Binder edits against a VRR-NUC domain-containing protein

A protein surface that mixes hydrophobic and charged side chains poses a chemical problem: a binder has to exclude water from the former without leaving the latter buried and unpaired. Here that surface belongs to a VRR-NUC domain-containing protein, and its partner is a 66-residue helical minibinder.

Target sequence: MTFRTSANKCKCGTPALRGKDVCLSCFVKQDEATQRKKPGHEEDDIQEAFFTPARIIFPKLGKLLIAIPNGGKRDKREAARLKKQGVTPGASDILCLVPNDKYNYLCLETKTETGTQSDEQKEFQKQVEAAGGLYLIYRSAAEGIEILKDYLSTSKYK

Starting binder sequence: MTDEELTERFRFAVAHPRDMKRFVDFAAEEVRRGDTELYDMAMNILENSSNPDFQVFGEYLKALAQ

This is the structural model for those sequences.
Amino acid sequence: MTFRTSANKCKCGTPALRGKDVCLSCFVKQDEATQRKKPGHEEDDIQEAFFTPARIIFPKLGKLLIAIPNGGKRDKREAARLKKQGVTPGASDILCLVPNDKYNYLCLETKTETGTQSDEQKEFQKQVEAAGGLYLIYRSAAEGIEILKDYLSTSKYK
Amino acid sequence: MTDEELTERFRFAVAHPRDMKRFVDFAAEEVRRGDTELYDMAMNILENSSNPDFQVFGEYLKALAQ
């Protein structure tokens, strides 16, 4: 069976995908030219690469897999306002609010390959562990997905 | 397009979450319309890869296409 295409041809000469003006190869490539790669956003990219598939792979988590918006540039006034509203220095980036057979919940901290915990993050980890939670650092989407699989393997939310 | 060319495109896509999502959405929609050709080609590459990023990509696609 030949791969089904539209009557249109991509600019590269390959038959276009059904209903498109572009072939598969160019379709995958087209976001490269519009991708904005900014210094200092590597953790955001890792977290997006984790979260997007995680919600689909583990649908039973529903709303219980949550990002905590800890970061971003904020002026002094905005930062003070959010702290008054309960933004907690050192809180993990991600919270998984379901228990397994050993822990009451899972906290995930996103780090680059070379990133380290701040003192605030170490204190948060200590308190999570004392409260019966599990705190883990992940450094890639694949690592994060594997942590979730292992954690959920003994959970009814698998 | 060859399996090698598609594999190289997937290597790019796993590094760029928006490209991964765009492909998965497109391929899953084709399955819903009754055309599994792209899905089958993709899964053959992704499931047989030893690259853990490809394995995640494949799990994502499979889950969405269900």

All structures and binding effects described here are computed predictions, not laboratory measurements. Each design makes one edit to the reference, the best binder up to that point, and is compared with it.

1. Problem: What does D19A, in the binder's second helix, do? Solution: Predicted affinity increases, and this design becomes the reference. The starting binder has no reliable placement on the target, whereas the edited one settles with A19 against target V28. A small nonpolar side chain probably suits that valine better than a carboxylate does.

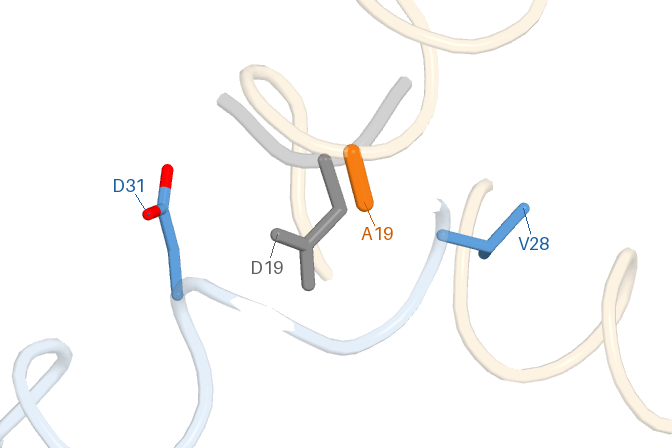
D19A is shown with the old side chain in gray, the new one in orange, and target V28 and D31 in blue. Each close-up shows one of several predicted models, with close polar atoms joined by dashes; a bond that most other predictions lack is treated as absent in the text.

2. Problem: How does E30Q, also in helix 2, fare? Solution: It is far inferior by the score. Binder E30 lies against target F3 and forms a salt bridge with target R18; with glutamine, the binder's placement becomes uncertain. The amide keeps roughly the same shape, which suggests that the charge matters in this reference.

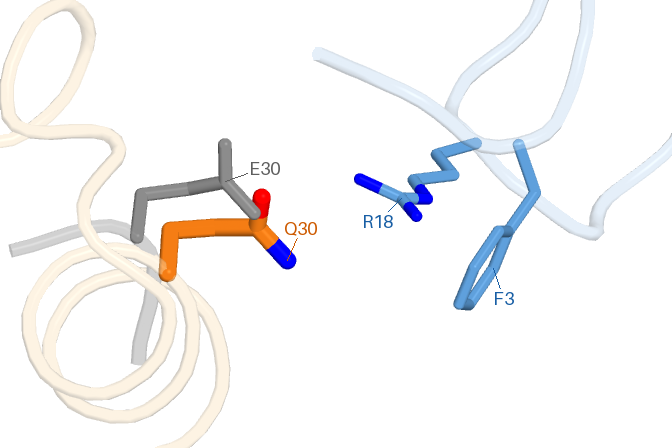
E30Q is shown beside target F3 and R18.

3. Problem: What follows from F12V in helix 1? Solution: Predicted affinity decreases. Binder F12 spans target V28, K29 and E32, while valine reaches only E32. Binder R9 and H16 gain contacts, but A19 leaves target V28, and binder R22 loses its hydrogen bonds to the target backbone at F27 and V28. The large ring may help seat its neighbors.

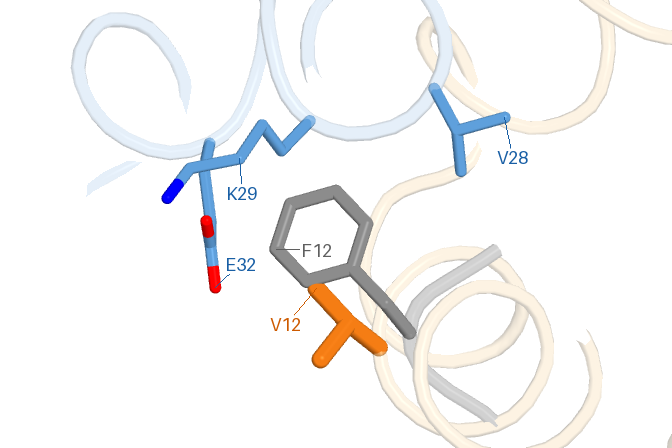
F12V appears with target V28, K29 and E32.

4. Problem: What is the effect of A19G in helix 2? Solution: Predicted affinity decreases sharply. The methyl group that meets target V28 is gone, and no dependable binding arrangement emerges. Glycine also tends to loosen helices, so both lost packing and added flexibility may contribute.

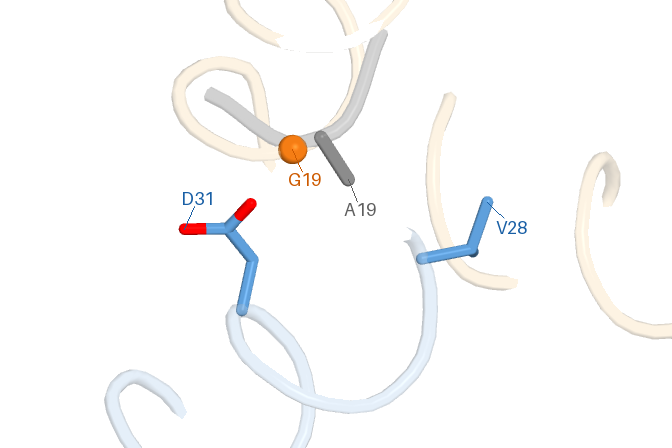
A19G is drawn near target V28 and D31.

5. Problem: How does V56M, in helix 4, compare with the reference? Solution: It is superior by the score and is carried forward. Binder V56 touches target P53, A142 and I145. Methionine lies against target A141, A142 and I145, while binder A63 gains contact with target I57. The longer, flexible side chain plausibly fits this hydrophobic patch more closely.

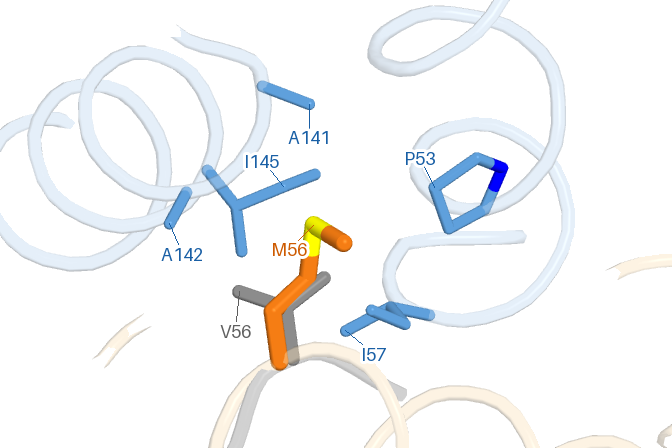
V56M is shown among target P53, I57, A141, A142 and I145.

6. Problem: What happens with H16R, in the loop after helix 1? Solution: The design is far inferior by the score. Binder H16 rests on target T34, but with arginine the complex cannot be modelled with confidence. A longer, positively charged side chain may fit this turn poorly, though the contacts do not establish why.

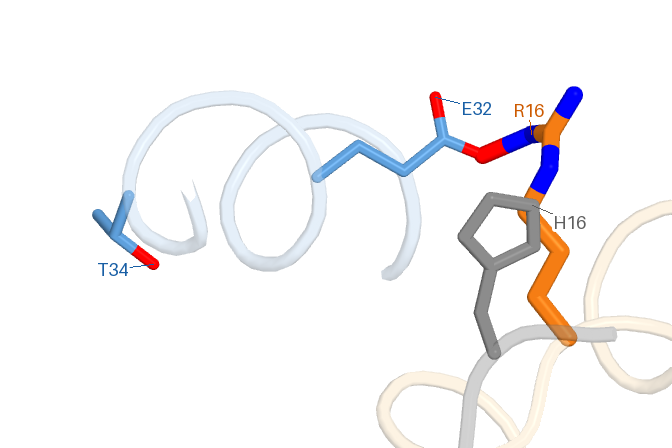
H16R appears alongside target E32 and T34.

7. Problem: What does F12L do in helix 1? Solution: Predicted affinity decreases greatly. The reference's phenylalanine contacts target V28, K29 and T34, whereas leucine finds no consistent partner. Binder L6 picks up target L24, but binder R22 again loses its backbone hydrogen bonds and binder E30 leaves target F3. Taken with F12V, this suggests that hydrophobicity cannot replace the ring's reach and shape.

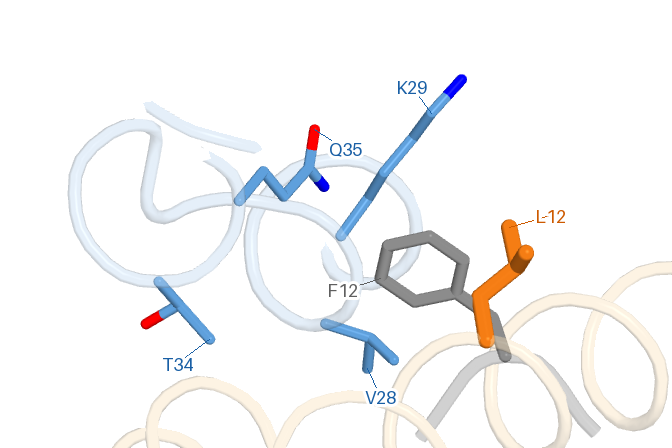
F12L is drawn with target V28, K29, T34 and Q35.

8. Problem: How does A19E fare in helix 2? Solution: It is inferior by the score. Alanine's contact with target V28 gives way to a glutamate pressed against target D31, where the like charges probably repel. Binder F12 gains target Q35, but both it and binder R22 lose their interactions with target V28. Alanine thus outranks both acids and glycine here.

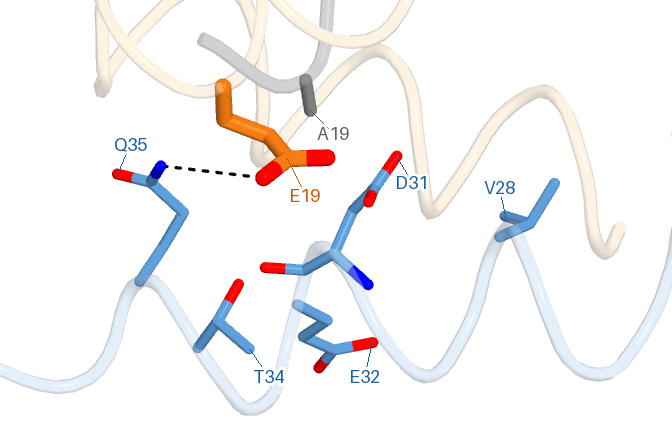
A19E is shown with target V28, D31, E32, T34 and Q35.

9. Problem: What comes of E30D in helix 2? Solution: Predicted affinity decreases steeply. Glutamate reaches target F3 and R18, while the shorter aspartate makes no lasting target contact. Helix 1 contacts also shift, with binder F12 trading target V28 and K29 for D31. Alongside E30Q, this implies that both length and charge count in this reference.

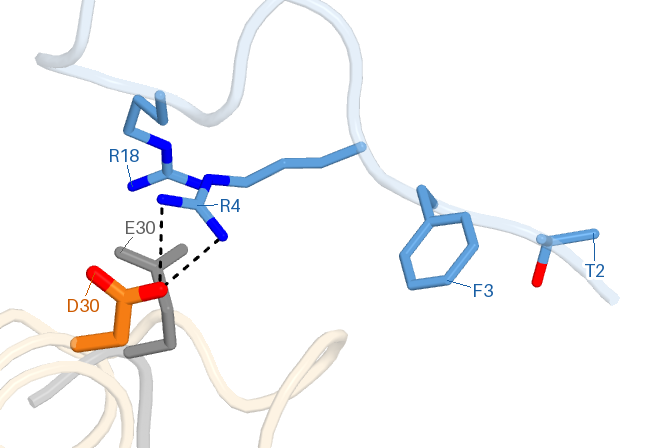
E30D appears near target T2, F3, R4 and R18.

10. Problem: What is the result of E59L in helix 4? Solution: Predicted affinity decreases. Either side chain touches target I57, but leucine cannot keep glutamate's salt bridge to target K149. That is a likely cost, although binder P17, E30 and D35 also lose contacts elsewhere.

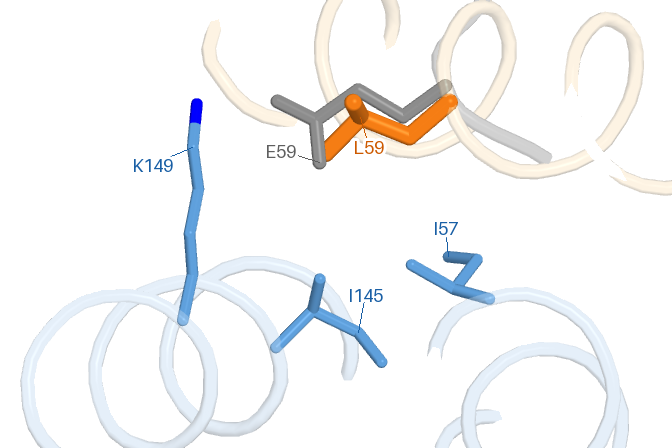
E59L is drawn beside target I57, I145 and K149.

11. Problem: How does A63S, late in helix 4, compare? Solution: It is far inferior by the score. Binder A63 sits against target I56 and I57, and the serine design has no trustworthy placement. A hydroxyl is probably costly to bury beside isoleucine side chains, which offer it no hydrogen bond.

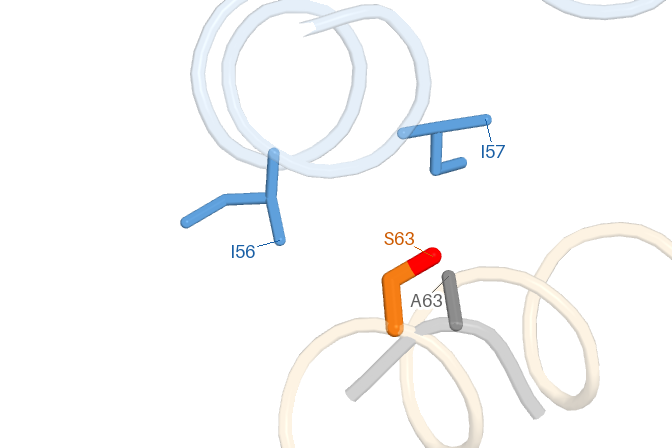
A63S is shown next to target I56 and I57.

12. Problem: What does A63L do at the same position? Solution: Predicted affinity decreases by a large margin. Leucine retains target I57 but not I56. Binder L64 also loses target I56, while binder M20 gains target P53. The extra bulk seems to hold the end of the helix away from a surface that alanine fits closely.

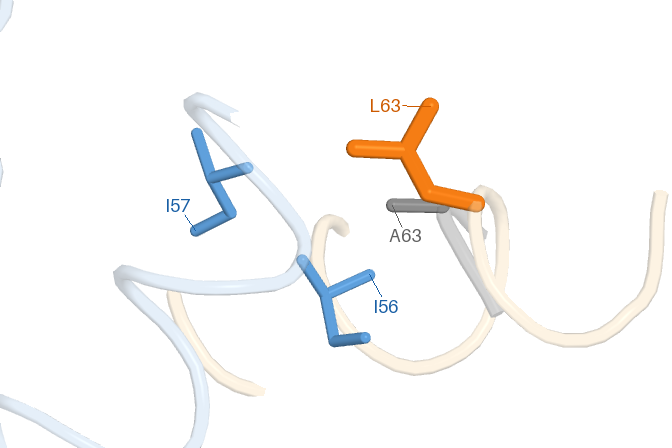
A63L appears with target I56 and I57.

13. Problem: What happens with R9L in helix 1? Solution: Predicted affinity increases, making this the new reference. Binder R9 hydrogen-bonds to target S25 but puts its positive charge close to target K29. Leucine lies across target L24, S25, V28 and K29, plausibly relieving repulsion while adding nonpolar contact. Binder F12 gains target A33, and target E32 gains a contact with binder H16 and a salt bridge with binder R22. Some interactions disappear, including the bridge from binder E30 to target R18, so that pair is apparently not always required.

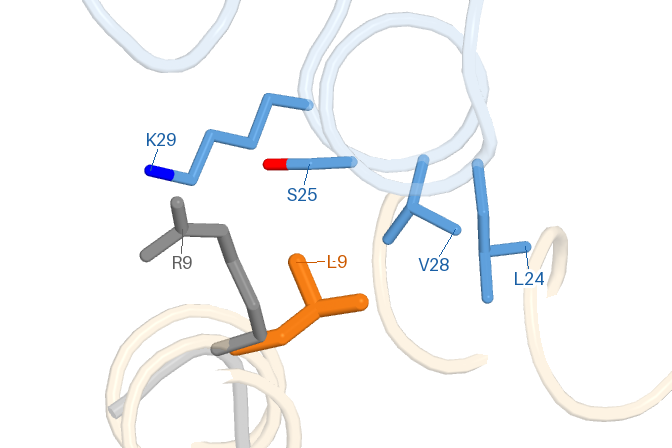
R9L is drawn with target L24, S25, V28 and K29.

14. Problem: What is the effect of K21T in helix 2? Solution: Predicted affinity is essentially unchanged, and the reference keeps K21. Lysine leans on target T52, which threonine only grazes. Binder Y60 also loses that partner, but binder E30, D35 and M41 gain contacts with target R18, T2 and M1 respectively, perhaps offsetting the losses.

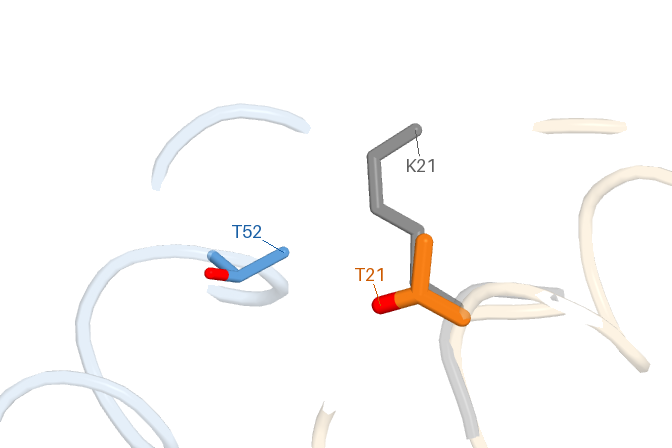
K21T is shown beside target T52.

15. Problem: How does D35H, in the loop after helix 2, fare? Solution: It is about level by the score and is not carried forward. Aspartate forms a salt bridge with target R4, whereas histidine touches and hydrogen-bonds to target R18. One polar interaction appears to stand in for another.

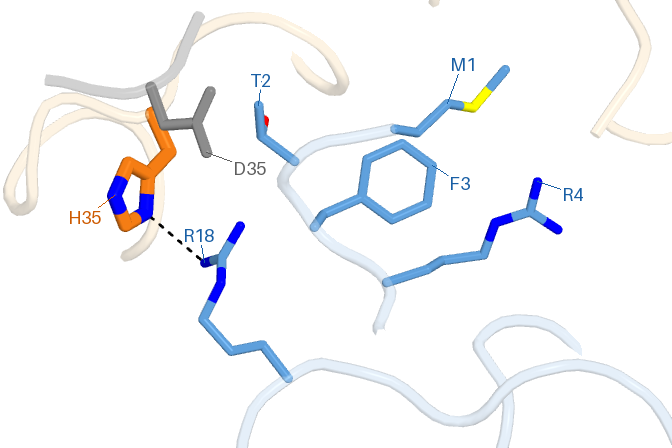
D35H appears among target M1, T2, F3, R4 and R18.

16. Problem: What follows from E59D in helix 4? Solution: Predicted affinity stays about the same, so the reference retains E59. Aspartate preserves both the contact with target I57 and the salt bridge to target K149. Elsewhere, binder E37 gains target F3 and binder A63 loses target I57. Set against E59L, this suggests that charge matters more than length here.

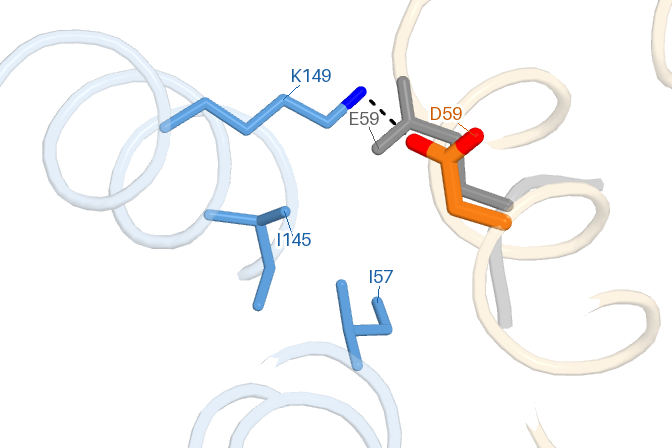
E59D is drawn near target I57, I145 and K149.

The best overall is design 13, which combines D19A, V56M and R9L. It is far superior to the start by the score, and its interface is predicted with confidence.

Final binder sequence: MTDEELTELFRFAVAHPRAMKRFVDFAAEEVRRGDTELYDMAMNILENSSNPDFQMFGEYLKALAQ

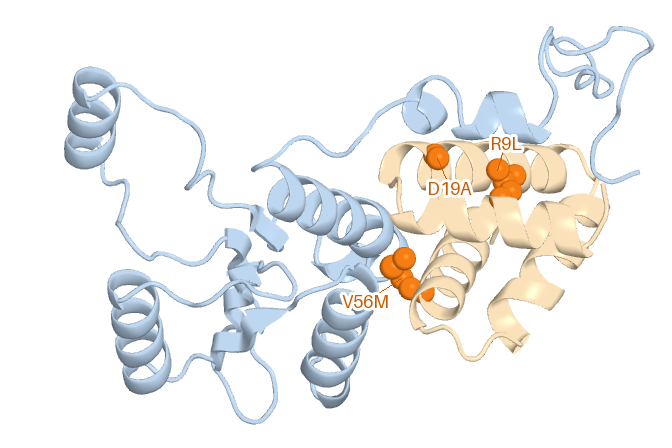
The whole final complex shows the target in pale blue and the binder in pale orange, with side chains that differ from the start as orange spheres.

The predictions favor a binder that covers two hydrophobic areas of this target. Around target L24 and V28, they favor leucine at binder position 9 and alanine at 19, accompanied by the untested F23 and F26. Next to these, binder F12 lays its ring over target K29, E32 and A33, while binder R22 hydrogen-bonds to the target backbone and pairs with target E32. On the area formed by target P53, I56, I57, A141, A142 and I145, they favor methionine at binder position 56 and a small, nonpolar alanine at 63, with Y60 and L64 alongside. An acid of either length at binder position 59 complements target K149.

Binder positions 21 and 35 tolerate the polar replacements tried. Glutamate is preferred to glutamine or aspartate at 30 in the earlier references, although it is not among the final design's main contacts. The predictions disfavor like charges facing target K29 or D31 and, on the binder, smaller aliphatic residues at 12, arginine at 16, glycine at 19, loss of the charge at 59, and added polarity or bulk at 63.